The target is large ribosomal subunit protein mL49 from Tigriopus californicus.

Target sequence: MLPVYIHHNIKSQVMRTKVARVDGDLFALRDDLKKFLFERYQMDFISQVGEVYGKVIFRGDFEQDFKEFLIAKGF

Starting antibody Fv, with its heavy (H:) and light (L:) chains each numbered sequentially: VH: EVKLEESGGGLVQPGGSMKLSCAASGFAFSFMYMDWVRQSPEKGLEWVAEIKTKAYNYAIHYAESVKGRFTVSRDDSKSSVYLQMNSLRAEDTGIYYCSGEYLQYWGQGTLVTVSA VL: QVVLTQSPGIMSASPGEKVTITCSASSSLDEVYWFQQKPGTSPKLWIYSTSNLMSGVPARFRGSGSGTSYSLTISRMEAEDAATYYCQQDEGYPWTFGGGTKLEIK

The predicted pose of the binder on its target:
């Protein structure tokens, strides 16, 4: 089971994609995901690191994108 | 490298119609939600509408003030989004911005003036 | 819908002065966004998710707050910071903006 999931705001339908840390640096993970999305979409998506809960959060629906990324990294 | 450019604004009488266009380039347009936001001195910034992507059946949301009068659409093959405005009122006067990715990217705007 | 009330509507600050702009929400929010707009240009996303600076935003800017009370702070005013600042909420449709705070340099 990959540690990627979406928080869906029902009222506004704003989606946030969260990636839980398995091991390693959350900021490095965030940077790698930013680069991955830029290669696909030619856009720099906003993101934040939720250090308290060990997650990286992107605004947008990137569930499938991040699952593919993690599979390619051997998760 | 993201570029959004609005066009189609101008002067129109109350009750009239106008169609705005927004041409996009430099990114994967078909995967970006697109919004219209307008601005006037009297009301400031006002979100108008959003159109989602094909994955969400191009679902649309409107501000209550424009519902039933405005129609948003997009053509992914032309990397363009449109705003059809009908039954225009004086209070619809303002600068209309095309915006993308939850208001992260903005065009320069096109002026719509509704005046008798 | 959520009403965002900004204070003050207009203010002036001297170079080097600390500036605080507030945004009050009619109901509790998880976060707000801040936009900077200069005359003749479109708004720019400046601060996202309450406290995160967009790339290229000077470190003298800070966003903070929770619930119904949020603020944008400039630790030391510079001339280039003169602009109108808007807060924005995405908690529910319609997305709404504050009325803006016009910040002028003395």
């Amino acid at each position: 089971m990959l540690p990627v999931y979406i928080h869906h705001n029902i009222k506004s339908q704003v989606m946030r994609t969260k990636v839980a840390r398995v091991d390693g640096d959350l900021f490095a993970l965030r940077d790698d995901l930013k680069k991955f999305l830029f290669e696909r979409y030619q856009m720099d998506f906003i993101s934040q690191v939720g250090e308290v809960y060990g997650k990286v959060i992107f605004r947008g629906d990137f569930e499938q994108d991040f699952k593919e990324f993690l599979i390619a990294k051997g998760f | 490298e993201v570029k959004l450019e609005e066009s189609g604004g101008g002067l129109v009488q109350p009750g009239g119609s106008m169609k705005l266009s927004c041409a996009a380039s430099g990114f994967a347009f078909s995967f970006m939600y697109m919004d219209w936001v307008r601005q006037s001195p009297e009301k400031g910034l006002e979100w108008v509408a959003e159109i989602k992507t094909k994955a969400y059946n191009y679902a649309i949301h409107y501000a209550e003030s424009v519902k039933g009068r405005f129609t948003v659409s997009r053509d992914d093959s032309k990397s363009s989004v449109y705003l059809q405005m009908n039954s225009l009122r004086a209070e619809d006067t303002g600068i209309y911005y095309c915006s993308g990715e939850y208001l992260q990217y903005w065009g320069q705007g096109t002026l719509v003036t509704v005046s008798a | 819908q959520v009403v965002l009330t900004q204070s003050p509507g207009i203010m002036s600050a001297s170079p080097g002065e600390k500036v605080t702009i507030t945004c009050s929400a009619s109901s509790s929010l998880d976060e707000v966004y801040w936009f900077q707009q200069k005359p003749g240009t479109s708004p720019k996303l400046w601060i996202y998710s309450t406290s995160n600076l967009m790339s290229g935003v000077p470190a003298r800017f800070r966003g903070s707050g929770s619930g119904t009370s949020y603020s944008l702070t400039i630790s030391r005013m510079e001339a280039e910071d003169a602009a109108t600042y808007y807060c924005q909420q995405d908690e529910g449709y319609p997305w709404t903006f504050g009325g803006g705070t016009k910040l002028e340099i003395k």

All structures and binding outcomes described here come from computational prediction, and none has been measured experimentally.

The replacement H:Tyr33Leu, in CDR-H1, is predicted to be neutral. The tyrosine only grazes target Met15, and the leucine keeps no regular contact with the target. Elsewhere, H:Tyr56 loses its hydrogen bond to target Asp61 and H:Tyr105 its contact with target Met43, at no evident cost. The starting design remains the current lead.

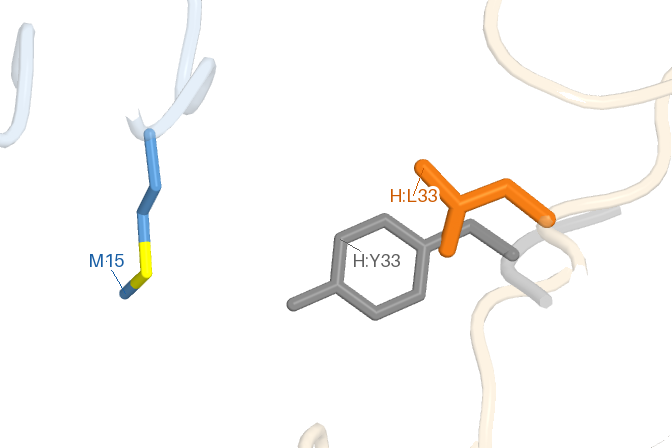
H:Tyr33Leu near target Met15, with the old side chain in gray, the new one in orange and the target in blue. The close-ups each come from a single predicted structure, whose polar contacts are dashed; some don't hold up in repeat predictions, and the text doesn't count them.

With H:Gln104Gly, in CDR-H3, computed binding goes down. The glutamine hydrogen-bonds to the backbone of target Asp44, whereas the glycine variant cannot be placed reliably on the target. Glycine has no side chain to make that bond and also makes a loop more flexible, and either effect could account for the decline. The replacement is dropped.

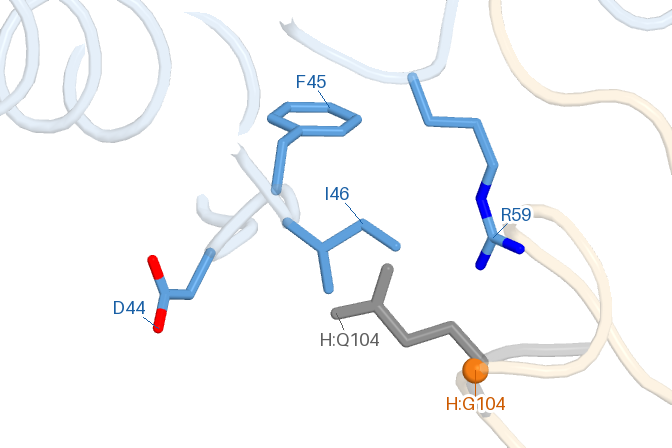
H:Gln104Gly laid onto the earlier design's pose, with target Asp44, Phe45, Ile46 and Arg59.

L:Ser49Glu, in CDR-L2, is predicted to diminish binding. The serine forms a hydrogen bond with Gln48, on a target strand, and with glutamate the model finds no dependable binding arrangement. A longer, charged side chain may be hard to accommodate where a small hydroxyl group meets the target. Serine is retained.

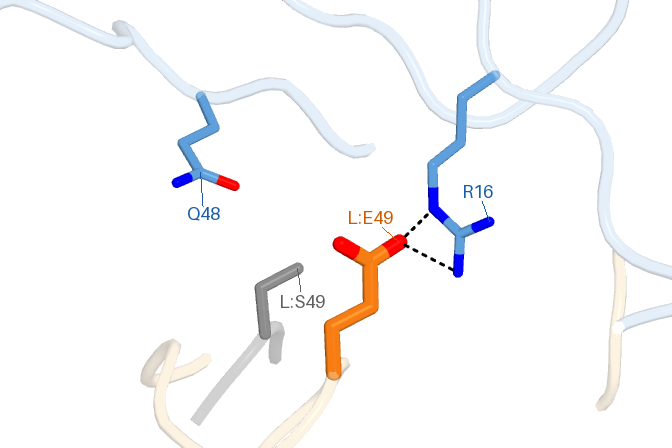
L:Ser49Glu with target Arg16 and Gln48.

Computed binding is essentially unchanged by L:Met54Leu, also in CDR-L2. The methionine rests against target Ile46, a hydrophobic contact that the shorter, branched leucine does not maintain. Meanwhile, L:Tyr33 gains a hydrogen bond to target Arg59. Either the methionine contact is worth little or the new bond offsets its loss, and the current lead stays as it is.

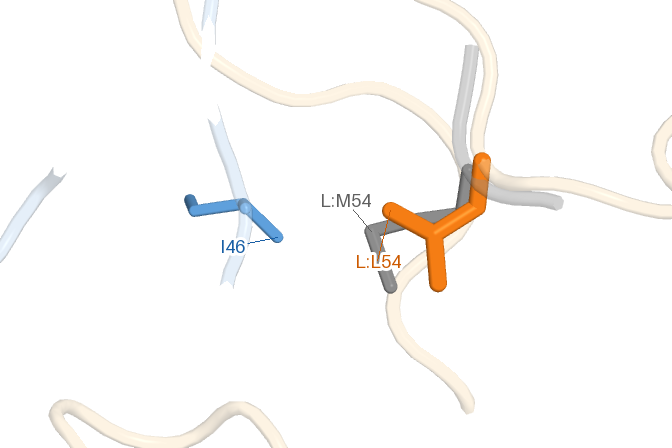
L:Met54Leu with target Ile46.

The CDR-H3 replacement H:Tyr102Lys is predicted to be strongly deleterious. The tyrosine lies against target Val14 and Arg59, and its backbone accepts a hydrogen bond from that arginine. The lysine variant has no well-defined position on the target. Lysine removes a broad aromatic surface and brings a positive charge close to a positively charged target residue, which plausibly explains so large a loss. It is not carried forward.

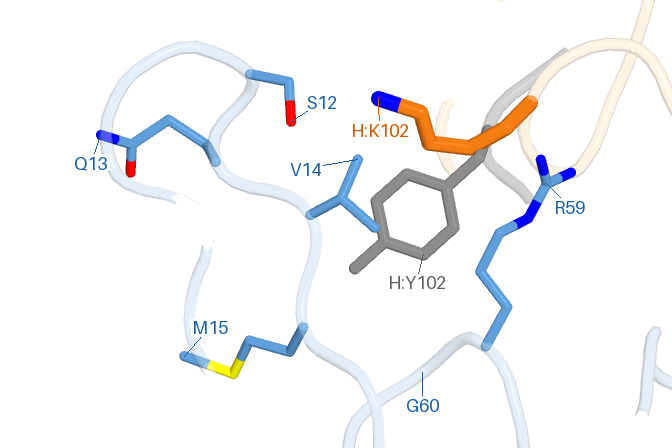
H:Tyr102Lys with target Ser12, Gln13, Val14, Met15, Arg59 and Gly60.

H:Tyr56Leu, in CDR-H2, leaves predicted binding about where it was. The tyrosine touches target Met15 and hydrogen-bonds to target Asp61, while the leucine engages neither consistently. These interactions therefore appear dispensable, perhaps because a solvent-exposed hydrogen bond offers little over bonding to water. The current lead keeps its tyrosine.

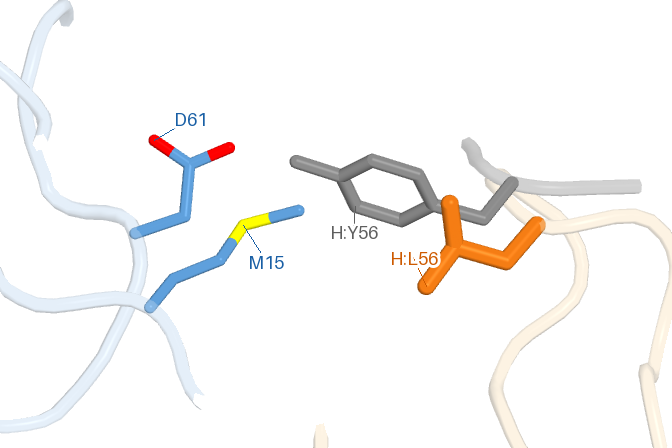
H:Tyr56Leu with target Met15 and Asp61.

For L:Val32Ile, in CDR-L1, the predicted effect is neutral. Neither valine nor isoleucine makes lasting contact with the target, so the added methylene group has no direct means of influencing the interface. The variant is set aside.

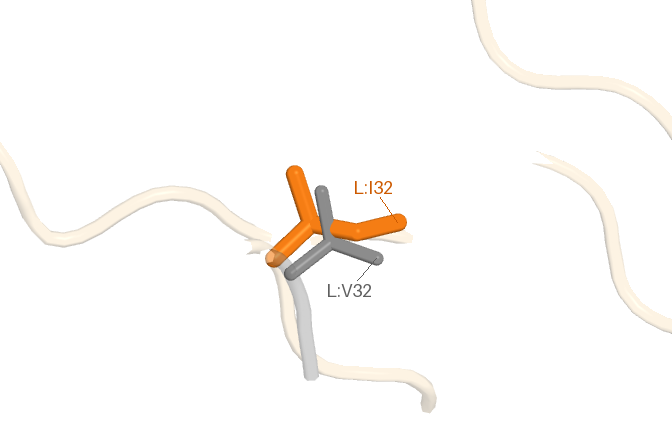
L:Val32Ile, with no target residue close enough to be drawn.

Computed binding falls with H:Tyr105Asp, in CDR-H3. The tyrosine leans on target Met43 and hydrogen-bonds to the backbone of target Asp44, but the aspartate variant yields no trustworthy model of the complex. Aspartate is probably too short to reproduce these contacts, and its negative charge may be unwelcome near the target's own aspartate. The current lead is unchanged.

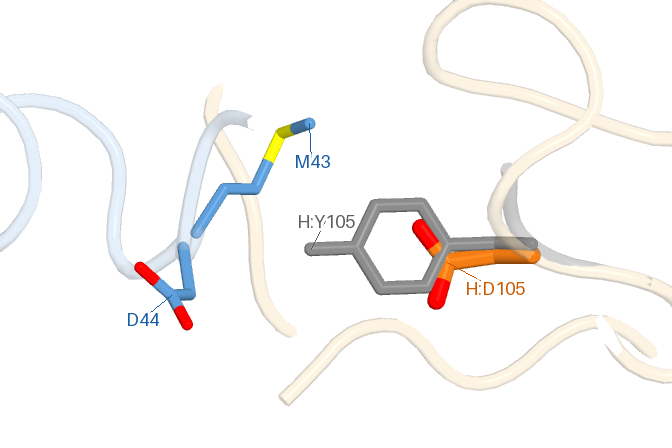
H:Tyr105Asp laid onto the earlier design's pose, with target Met43 and Asp44.

At the same position, H:Tyr105Trp is predicted to be deleterious. Here too, the contacts with target Met43 and Asp44 give way to an uncertain binding arrangement. Tryptophan is aromatic, but it is bulkier and lacks the hydroxyl group. Together with the aspartate variant, this suggests that the site depends on the particular shape and hydrogen-bonding reach of tyrosine, which is kept.

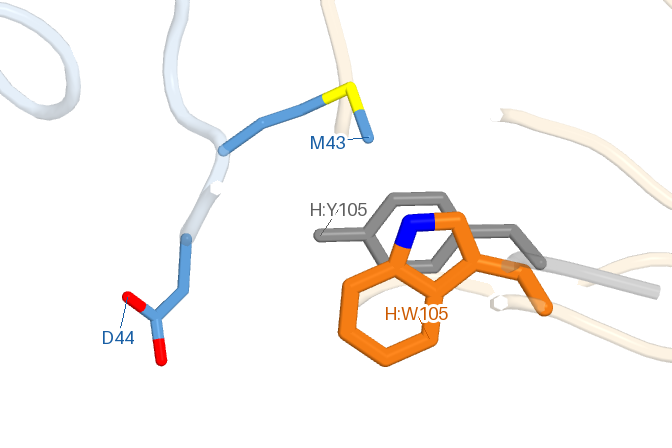
H:Tyr105Trp with target Met43 and Asp44.

L:Trp95Phe, in CDR-L3, makes no appreciable difference to computed binding. The tryptophan sits against target Ser12 and Val14, whereas the smaller phenylalanine only brushes target Gln13 and Val14. A new main-chain hydrogen bond between L:Glu91 and target Gln13 may compensate for the looser fit. The replacement is not adopted.

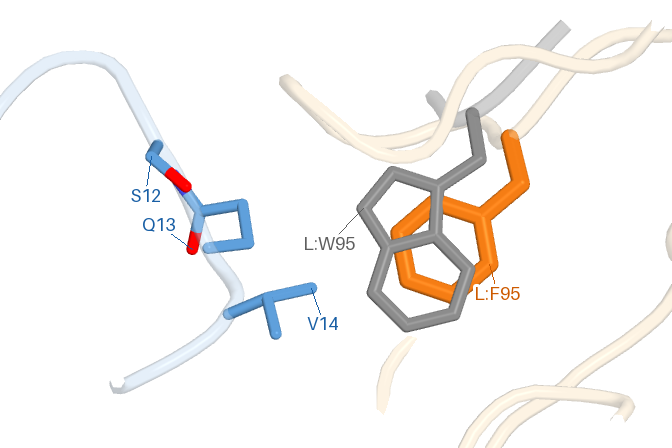
L:Trp95Phe with target Ser12, Gln13 and Val14.

The CDR-L2 replacement L:Ser49Thr is predicted to be neutral. The serine's hydrogen bond to target Gln48 is reduced to a glancing contact with threonine. Since that bond can apparently be spared, the earlier decline with glutamate more likely reflects its length or charge than the loss of the bond. The starting design is still the current lead.

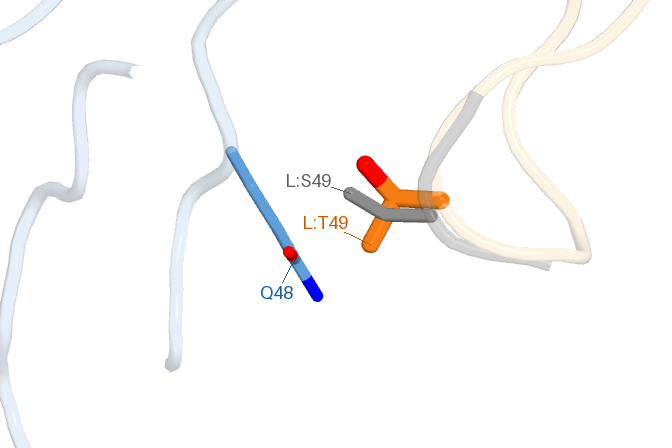
L:Ser49Thr with target Gln48.

L:Gly92Asp, in CDR-L3, is predicted to boost binding. The glycine makes only marginal contact with Lys11 and Ser12, in a target loop, while the aspartate settles against the lysine. The gain probably comes from adding a contact where there was no side chain and from placing a negative charge beside a positive one. This variant becomes the current lead.

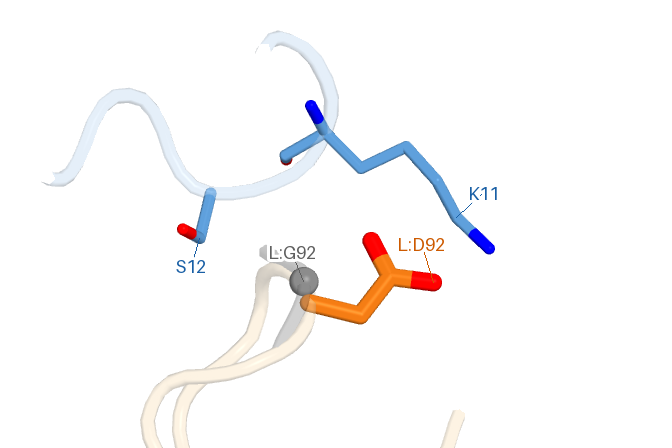
L:Gly92Asp with target Lys11 and Ser12.

With H:Ala28Ile, in CDR-H1 of the current lead, computed binding goes down sharply. The alanine nestles against Tyr41, in a target helix, and the two residues share a main-chain hydrogen bond. The isoleucine variant cannot be positioned with any certainty. Such a bond requires the backbones to approach closely, which a bulky, β-branched side chain may prevent. Alanine is retained.

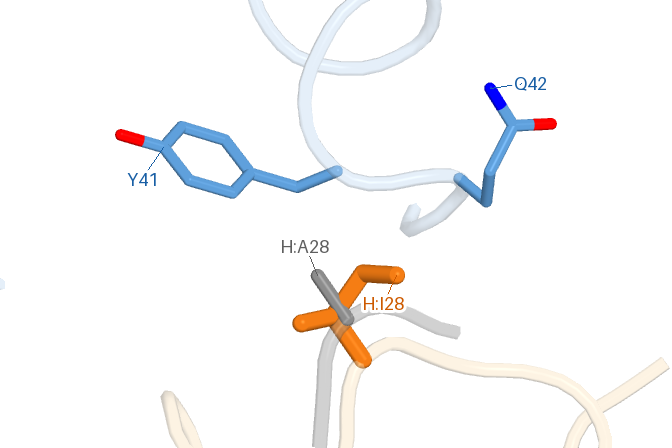
H:Ala28Ile with target Tyr41 and Gln42.

L:Tyr93Leu, next to L:Asp92 in CDR-L3, is predicted to be strongly beneficial. In the current lead, the tyrosine contacts target Gln13 and shares a main-chain hydrogen bond with target Lys11. Leucine preserves both interactions and also lies against target Ser12.

The heavy-chain contacts shift as well. H:Lys52 and H:Tyr102 gain hydrogen bonds to the backbones of target Gln13 and Met15, respectively, and H:Tyr56 comes to rest against target Asp61. In exchange, H:Met32 loses contact with target Tyr41 and Phe45, and the backbone of H:Glu101 no longer bonds to target Arg59. The more compact leucine may let the antibody seat better along target residues 11 to 15, although the local change alone does not clearly explain the size of the gain. This variant, which includes L:Asp92, becomes the current lead.

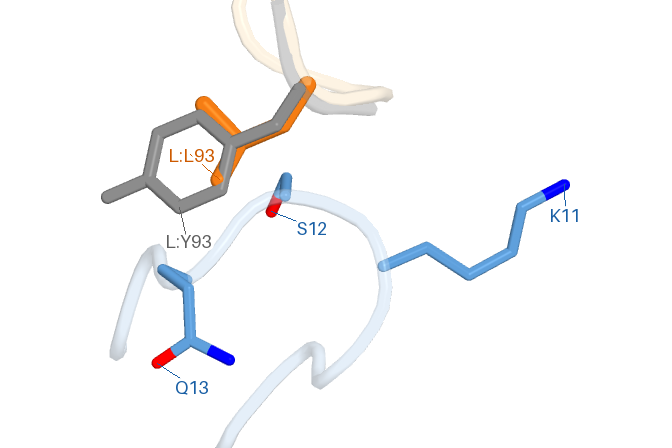
L:Tyr93Leu with target Lys11, Ser12 and Gln13.

The CDR-H1 replacement H:Phe27Leu is predicted to diminish binding. The phenylalanine spans target Gln42 and Met43, but the leucine reaches only Met43. The neighboring H:Ala28 also loses its main-chain hydrogen bond to target Tyr41, while H:Tyr105 picks up a contact with target Met43. The ring thus appears both to cover the target loop and to hold CDR-H1 in position for that bond. The replacement is discarded.

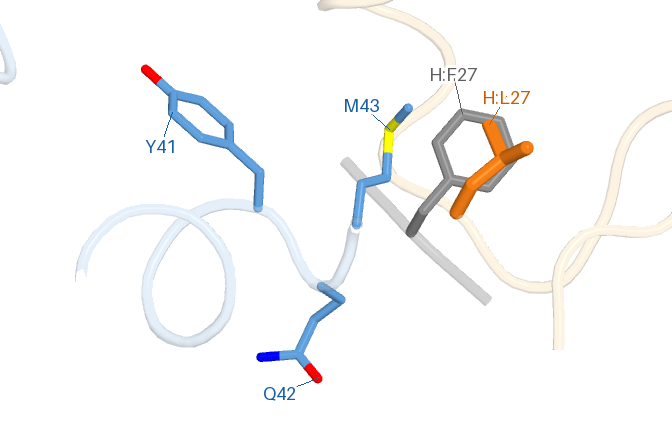
H:Phe27Leu with target Tyr41, Gln42 and Met43.

The best design overall carries L:Gly92Asp and L:Tyr93Leu, with the heavy chain unaltered. Its predicted binding is far better than that of the starting design, and its interface is modelled with confidence, including a salt bridge between L:Asp92 and target Lys11.

Final design: VH: EVKLEESGGGLVQPGGSMKLSCAASGFAFSFMYMDWVRQSPEKGLEWVAEIKTKAYNYAIHYAESVKGRFTVSRDDSKSSVYLQMNSLRAEDTGIYYCSGEYLQYWGQGTLVTVSA VL: QVVLTQSPGIMSASPGEKVTITCSASSSLDEVYWFQQKPGTSPKLWIYSTSNLMSGVPARFRGSGSGTSYSLTISRMEAEDAATYYCQQDEDLPWTFGGGTKLEIK

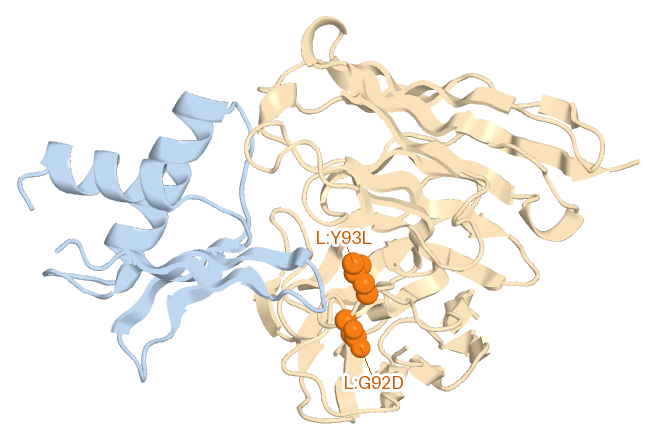
The whole final complex, with the target in pale blue, the binder in pale orange and the side chains that differ from the start as orange spheres.

Against this target, the predictions favor a binder that holds two regions. The first comprises target residues 11 to 16 and Arg59. It is best served by an acidic side chain at L:92, facing target Lys11, and by leucine in preference to tyrosine at L:93, against target Ser12 and Gln13. Tyrosine at H:102 supplies an uncharged aromatic surface for target Val14 and Arg59. In the final model, L:Glu31 forms a salt bridge with target Arg16, and L:Asp90 with both Arg16 and Arg59. These two positions were not varied, but they fit a preference for negative charge around this basic surface.

The second region runs from target Tyr41 to Asp44, where the modelled interface relies on close fit and hydrogen bonds to the target backbone. The favored residues are phenylalanine at H:27, a small side chain such as alanine at H:28, glutamine at H:104 and tyrosine at H:105.

Positions H:33, H:56, L:32, L:54 and L:95 each tolerate the hydrophobic replacement tried, without predicted gain, and L:49 accepts either serine or threonine. The predictions argue most strongly against lysine at H:102 and a bulky, branched residue at H:28. They also disfavor leucine at H:27, glycine at H:104, aspartate or tryptophan at H:105, and glutamate at L:49, so added negative charge appears useful only where it suits the local fit, as beside target Lys11.